Researcher: A tyrosine on one of the target's helices stands out at this site, lying between a lysine and a glutamate with hydrophobic residues close by. The target is a putative N-acetyltransferase, and the design is a 72-residue minibinder.

Target sequence: MFVVEEAKSSDIEHLIDLLTLLFSQEAEFTPHPELQRSGLRMILEDATIGTIFVLKEDGVILGMVSLLWTISTALGGKVAFLEDMIIAPKYRGKGCGTLLVEAAIEYAKKLTCKRITLLTDTHNHAAQHFYKRLGFDDSQMQPMRLILA

Starting binder: QKKPSPKELAALRRRLLLLLVVMPIYRRRIAARASGEAEESDEDDDGDTEDDIETLKALAKEATEIIKQIAQ

Co-folded model of the target and the binder:
């Protein structure tokens, strides 16, 4: 039985394990457990920053996704960034990712969220197809970064 | 019977909200299988209708328990 829940502070070490898998796969990131622990605490300790969703089977966390809340002046309301989407490899192909992200989207709608934005690797066509089936479209906006630390 | 603190009450309300948004997802999955329309190729759903029905019942039971905790 697959269940979607809000992550708890007691989940932090398992979430770090999932993030290690995710960041090992992505071109822009390297796993740093202490940085990940710090960021997870900030989110878990303040629901106005974001919501972390976990997918569980029989109490075992097998996936996660986060929504980080902010405001769009263009839309006059709450919007979100979708971050940290990962399903443990042995549970892929079971509809788990769809369930998890659909739950996050519907939750955001109930909070009157007006847009969800994500960034994915330009060469990760599987992820792009996955999100497009869930209603995401390509944006005309080019992301740009300035590193300040 | 211990009343929830304001912080615990807020967490219970968030959990109830999440349960209520997930239950329609399972209802749609069950309905799609009944009509033969559950053909999604990239994340094939290998669960069956009985598993989804059992899950939906468990979610409804948990939602009922949370409503009782909020109401006390």
């Amino acid at each position: 039985m697959f269940v979607v829940e809000e992550a708890k502070s007691s989940d932090i070490e398992h979430l770090i394990d999932l993030l290690t898998l995710l960041f090992s796969q992505e071109a822009e990131f390297t796993p740093h457990p202490e940085l990940q622990r710090s960021g997870l605490r900030m989110i878990l300790e303040d629901a106005t920053i974001g919501t972390i969703f976990v997918l569980k089977e029989d109490g075992v966390i097998l996936g996660m996704v986060s929504l980080l809340w902010t405001i769009s002046t263009a839309l006059g309301g709450k919007v979100a960034f979708l971050e940290d989407m990962i399903i443990a490899p042995k549970y892929r192909g079971k509809g788990c990712g769809t369930l998890l992200v659909e739950a996050a989207i519907e939750y955001a709608k109930k909070l009157t969220c007006k847009r969800i934005t994500l960034l994915t690797d330009t060469h990760n066509h599987a992820a792009q197809h996955f999100y497009k089936r869930l209603g995401f479209d390509d944006s005309q906006m080019q992301p740009m970064r300035l590193i300040l630390a | 019977q211990k009343k929830p603190s304001p912080k615990e009450l807020a967490a219970l309300r968030r959990r109830l909200l999440l349960l209520l948004v997930v239950m329609p997802i399972y209802r749609r999955r069950i309905a799609a299988r009944a009509s033969g329309e559950a053909e999604e190729s990239d994340e094939d759903d290998d669960g069956d209708t009985e598993d989804d029905i059992e899950t939906l019942k468990a979610l409804a039971k948990e939602a009922t328990e949370i409503i009782k905790q909020i109401a006390q």

How do they meet?

Modeller: Every structure and outcome here is computed, and none rests on a binding measurement. The tyrosine is the target's Y107, contacted by L17, L18 and V21 on the binder's first helix. The binder's second helix reaches the target's M1. Each mutant changes only the binder and is compared with the reference, the best design so far.

Researcher: What do R14→K, L17→K and D42→I do?

Modeller: Predicted affinity decreases sharply, and no reliable complex emerges. On the first helix, R14 had a salt bridge to the target's E6, while L17 lay against its Y107 and K110. Loop residue D42 paired with the target's R133. Lysine at 17 may be repelled by K110, and isoleucine cannot form a salt bridge, but these effects are not separated.

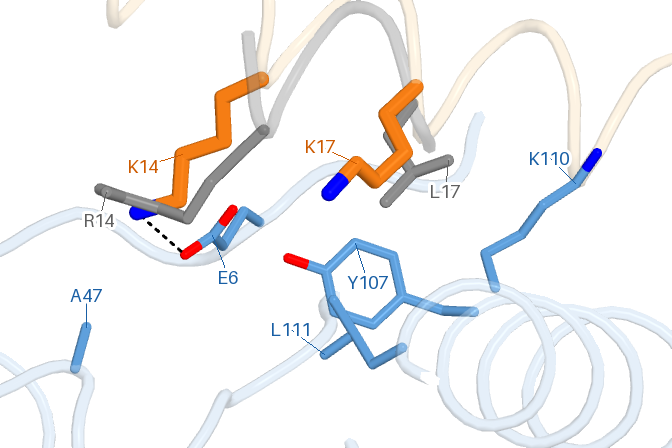
L17→K and R14→K near the target's E6, Y107 and K110, with old side chains gray, new ones orange and target residues blue. Each close-up shows one of several predicted models, with close polar atoms joined by dashes; the text goes by what most predictions agree on, which may be fewer bonds.

Researcher: And V22→Q, D51→S and E54→A?

Modeller: The modelled interaction gets much stronger, and this mutant becomes the reference. V22, on the first helix, only grazed the target's V4 and A103. Glutamine rests against V4 and hydrogen bonds to its backbone, plausibly a good use of an amide beside a strand. Binder L18 also reaches the target's E6. Positions 51 and 54, on the second helix, make no lasting contact, though removing their charges could contribute.

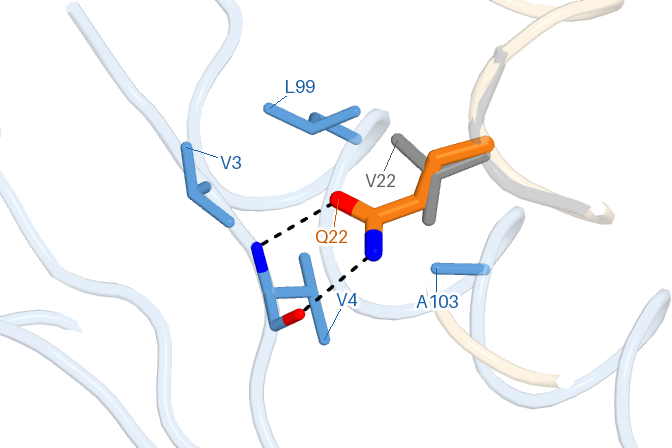
V22→Q with the target's V3, V4, L99 and A103.

Researcher: What about T55→S, A58→V and Q69→E on the second helix?

Modeller: They are predicted to be tolerated, ranking about level, so the reference stays. Position 55 trades contact with the target's M1 for a hydrogen bond to its F2 backbone. Valine at 58 meets M1 as alanine did, and 69 makes no contact. Binder D44 gains a salt bridge to the target's R133, without net benefit.

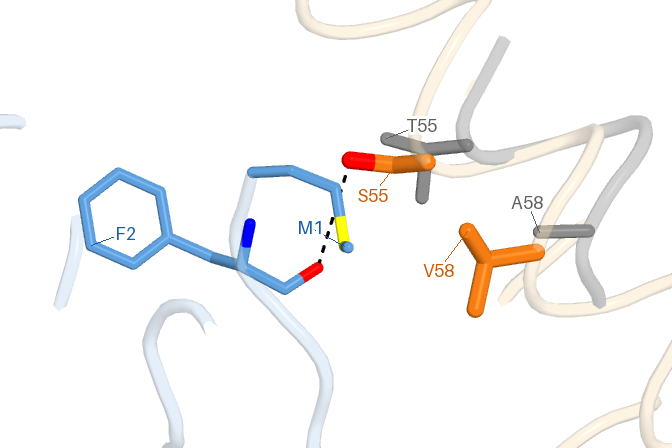
T55→S and A58→V beside the target's M1 and F2.

Researcher: How do I25→T, E40→L and A58→S fare?

Modeller: This mutant ranks worse. I25, on the first helix, covered the target's L99, E102 and A103, whereas the smaller, more polar threonine only brushes L99 and E102. Lost hydrophobic contact is the likely cost, since S58 still meets the target's M1 and loop position 40 is uninvolved either way.

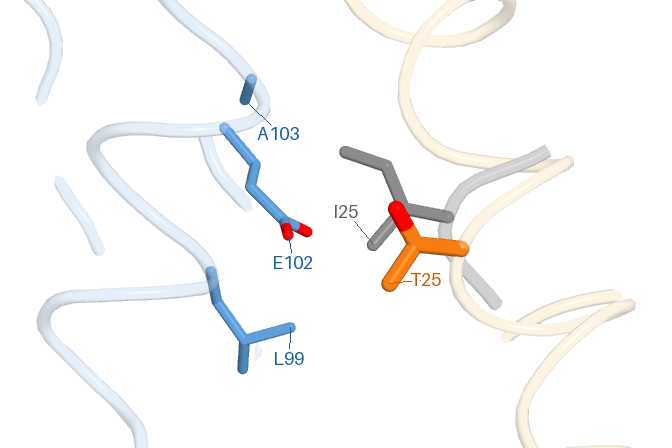
I25→T facing the target's L99, E102 and A103.

Researcher: Take P24→G, T55→S and E62→H.

Modeller: These are predicted to be advantageous and carry forward into a new reference. Positions 24 and 62 make no lasting contact, and S55 stays against the target's M1. Elsewhere, binder R28 and R29 form salt bridges to the target's E106 and E102, respectively, and I25 reaches E106. Binder L18 loses the target's E6, and V21 its Y107. Removing proline may let the first helix settle differently, but no variant isolates that.

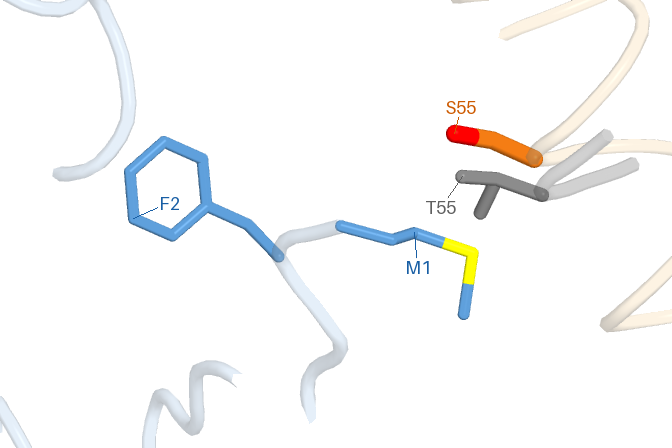
T55→S beside the target's M1 and F2.

Researcher: What follows from V21→M, R29→I and E40→Q?

Modeller: They are expected to hurt badly, leaving the binder's placement uncertain. V21 sat against the target's E106, where methionine may be too long. Isoleucine cannot replace the salt bridge from R29 to the target's E102. E40 had no stable partner.

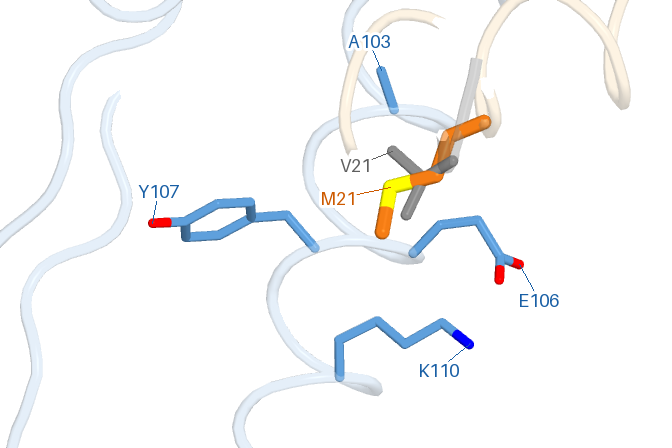
V21→M near the target's A103, E106 and Y107.

Researcher: And Y26→L, D46→R and T49→V?

Modeller: The modelled interaction gets weaker. Y26, on the first helix, leaned on the target's L99, which the shorter leucine seems unable to reach. Binder R29 also loses its bridge to the target's E102, although V21 gains A103. Loop position 46 and second-helix position 49 stay out of contact.

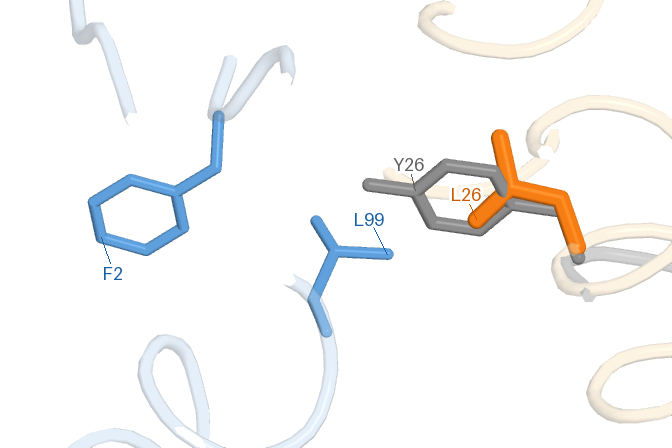
Y26→L with the target's F2 and L99.

Researcher: What happens with L18→Y, I25→E and L59→Y?

Modeller: Predicted affinity decreases steeply, with no dependable binding arrangement. L18 nestled among the target's V4, E5, F53 and Y107, where tyrosine may not fit. Glutamate at 25 would put negative charge beside the target's E102 and E106. L59, on the second helix, only skimmed the target's V3.

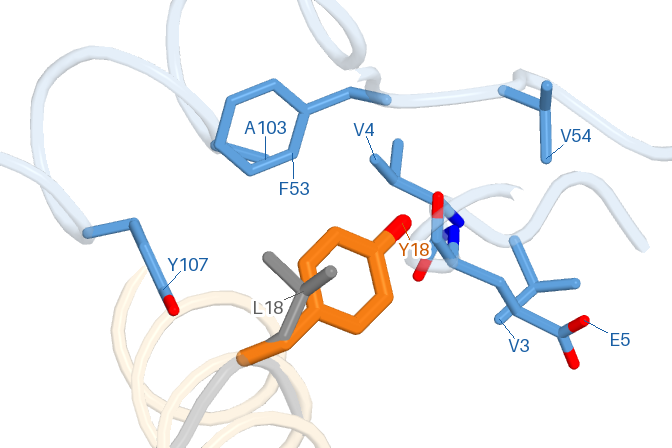
L18→Y laid onto the earlier design's pose, among the target's V4, E5, F53 and Y107.

Researcher: How about V21→I, Q22→E and I25→G, all on the first helix?

Modeller: The mutant ranks far worse and cannot be placed with confidence. Glycine removes the side chain covering the target's L99 and A103. Glutamate lacks the amide hydrogens Q22 could offer the target's V4 backbone, and isoleucine adds bulk against its E106. Any of these could contribute.

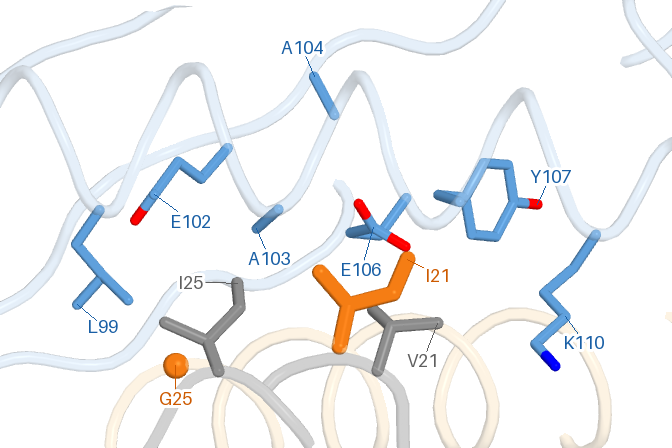
V21→I and I25→G laid onto the earlier design's pose, near the target's L99, A103 and E106.

Researcher: What of R14→E, L17→I and R29→I?

Modeller: They are predicted to be very damaging, and the complex is left unresolved. Both arginines lose their salt bridges, and glutamate at 14 would face the like charge of the target's E6. Isoleucine, branching nearer the backbone, may also fit the target's Y107 and K110 less well than leucine.

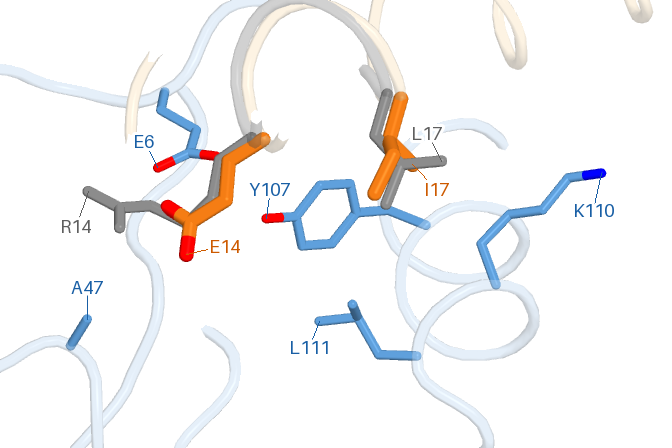
L17→I and R14→E near the target's E6, Y107 and K110.

Researcher: Consider L17→Y, R29→L and L59→F.

Modeller: The modelled interaction gets much weaker. Tyrosine at 17 leaves the target's Y107, keeps K110 and hydrogen bonds to the E106 backbone, while F59 meets the target's M1 and V3. Despite these and other new contacts, the bridges from binder positions 28 and 29 disappear, and L18 loses the target's V4. The gains apparently cannot make up for the losses.

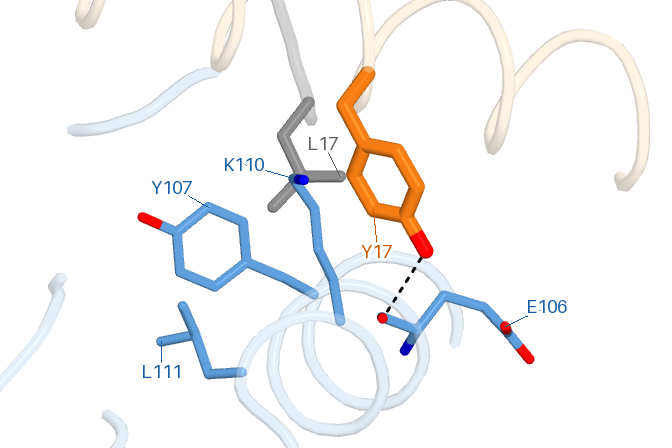
L17→Y with the target's E106, Y107 and K110.

Researcher: And V21→N, D46→W and L59→F?

Modeller: Expect them to hurt considerably, with no trustworthy model of the complex. Asparagine puts a polar group where valine met the target's E106, and it favors helices poorly. Positions 46 and 59 had little or no contact, so their old roles do not explain the loss, though the added bulk might matter.

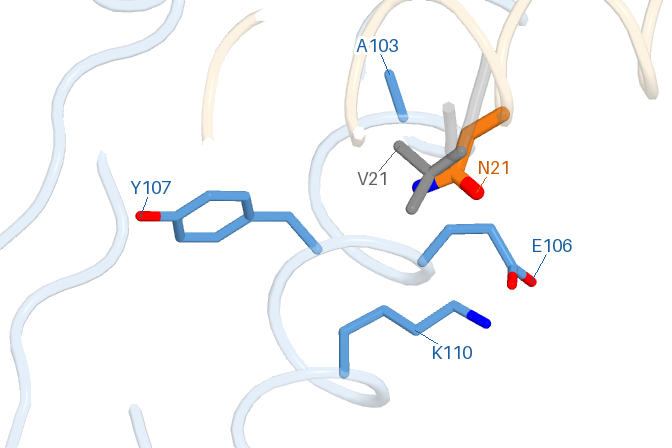
V21→N near the target's A103, E106 and Y107.

Researcher: Where do R14→V, Q22→N and H62→F land?

Modeller: They rank worse than the reference. Valine at 14 touches the target's Y107 but gives up the E6 salt bridge. Asparagine keeps the hydrogen bond to the target's V4 and adds V3, while F62 just reaches M1. Binder R29 switches from the target's E102 to its G95 backbone. The lost charge pairs are a plausible cause.

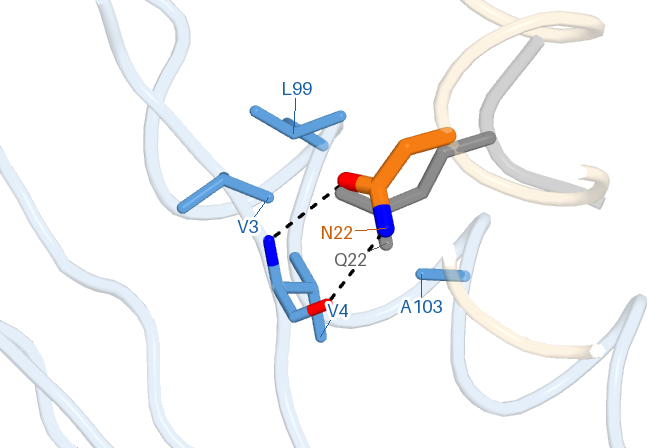
Q22→N beside the target's V3 and V4.

Researcher: What do D44→E, D46→S and L59→I bring?

Modeller: Predicted affinity is essentially unchanged, and the reference stands. In the loop, position 44 loosens its contact with the target's G93, and 46 still has none. Position 59 loses its faint touch on the target's V3, while Q22 gains A103. These peripheral contacts appear to count for little.

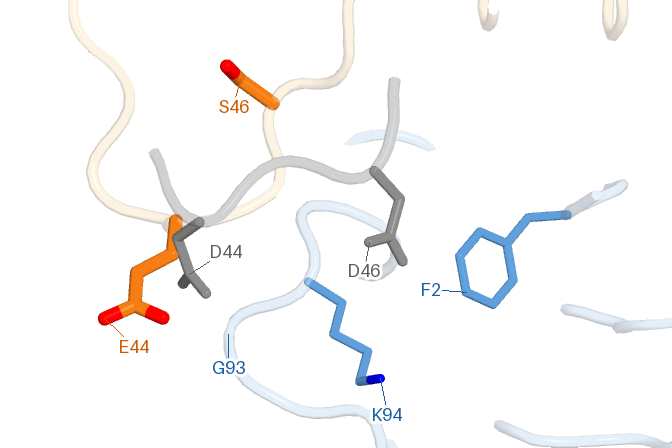
D44→E and D46→S near the target's G93 and K94.

Researcher: How do Q1→S, Q22→T and D46→K compare?

Modeller: Predicted affinity decreases greatly. Threonine at 22 loses the hydrogen bond to the target's V4 and only grazes the surrounding residues, probably because it is too short. Binder I25 and R28 both lose the target's E106. Positions 1 and 46 have no partner before or after, which points toward 22 without proving it.

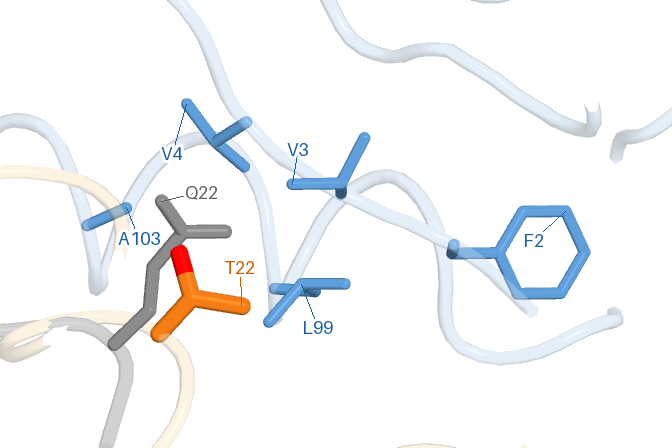
Q22→T among the target's F2, V3, V4, L99 and A103.

Researcher: And Q22→N, Y26→Q and R29→Q?

Modeller: This mutant ranks far worse. N22 again hydrogen bonds to the target's V4, but Q26 loses L99, and Q29 trades the E102 salt bridge for a glancing touch on L99. Binder I25 loses the target's L99 and E106, and R28 its bridge. Keeping the backbone bond seems insufficient when this end of the helix loosens.

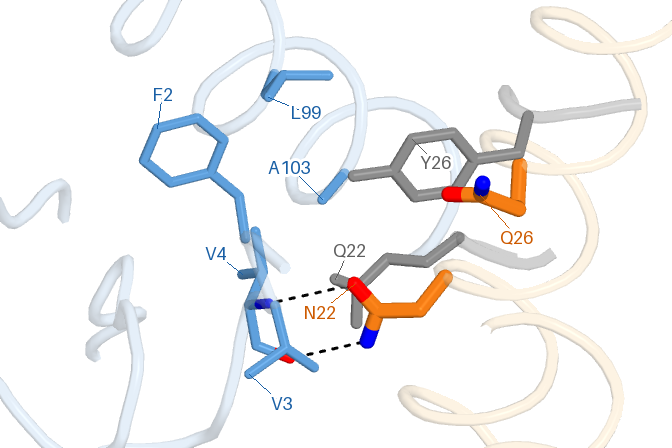
Q22→N and Y26→Q with the target's V4 and L99.

Researcher: What about R14→E, L17→V and S55→R?

Modeller: They are predicted to be severely damaging, with no convincing placement. Glutamate again confronts the target's E6, valine offers less surface to its Y107 and K110, and arginine brings bulk and charge where serine met M1. The individual costs are unknown.

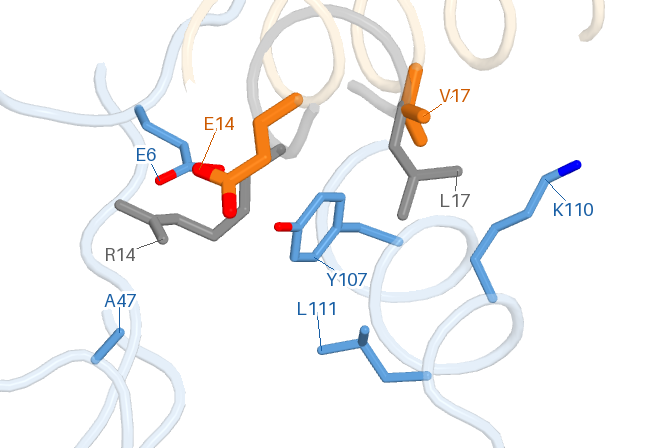
R14→E and L17→V near the target's E6, Y107 and K110.

Researcher: How does the design take R14→K, Y26→W and D44→S?

Modeller: The modelled interaction gets weaker. Lysine keeps the salt bridge to the target's E6 but not arginine's additional packing there. Tryptophan still meets the target's L99, and S44 only brushes its G93, K94 and G95. The main contacts survive, so they do not clearly explain the decline.

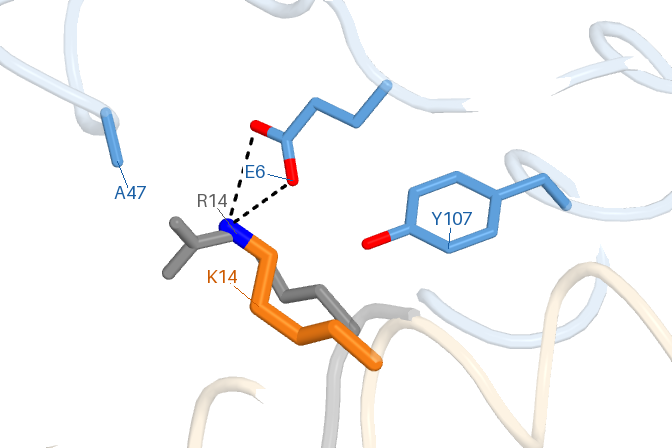
R14→K with the target's E6, A47 and Y107.

Researcher: And L18→Y, I25→L and L59→W?

Modeller: They are expected to hurt greatly, and no reliable complex forms in the prediction. Leucine keeps position 25 hydrophobic, so a second failure with tyrosine at 18 suggests crowding around the target's F53 and Y107. Yet both mutants also alter 25 and put an aromatic at 59, near the target's V3, so the cause remains open.

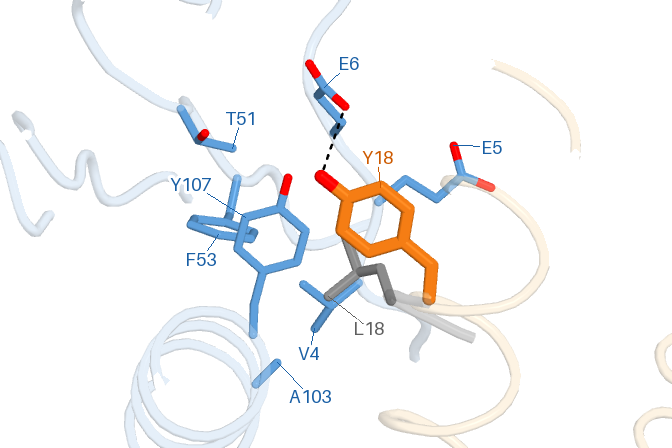
L18→Y among the target's V4, E5, F53 and Y107.

Researcher: Which design is best overall?

Modeller: The one carrying V22→Q, D51→S and E54→A together with P24→G, T55→S and E62→H. It ranks far better than the start, and its predicted interface is confident.

Final binder: QKKPSPKELAALRRRLLLLLVQMGIYRRRIAARASGEAEESDEDDDGDTESDIASLKALAKHATEIIKQIAQ

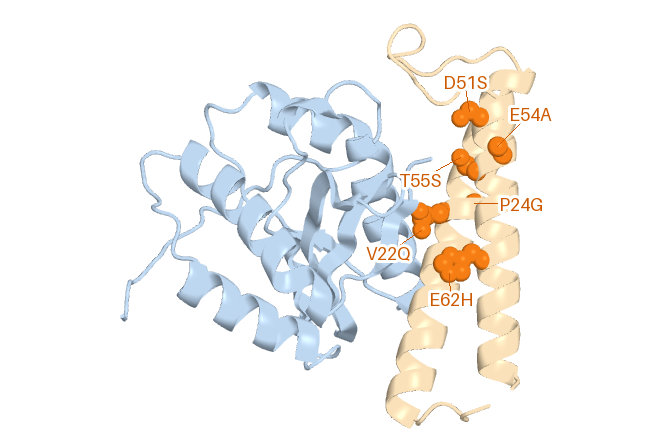
The final complex, with the target pale blue, the binder pale orange and side chains that differ from the start as orange spheres.

Researcher: What does this target want from a binder?

Modeller: The predictions favor a first helix with closely fitting hydrophobic side chains: L17 against the target's Y107 and K110, L18 by F53, V21 by E106, I25 over L99 and A103, and Y26 on L99. They favor glutamine at 22, reaching the target's V4 backbone, and arginines at 14, 28 and 29, pairing with its E6, E106 and E102. Small residues at 55 and 58 suffice beside the target's M1, and the loop looks less demanding.

Since the changes come in groups, these preferences are inferences. They argue against acids at 14 or 25, extra bulk at 18 or 21, shorter side chains at 22, 25 or 26, and giving up the salt bridges for new contacts at the edge.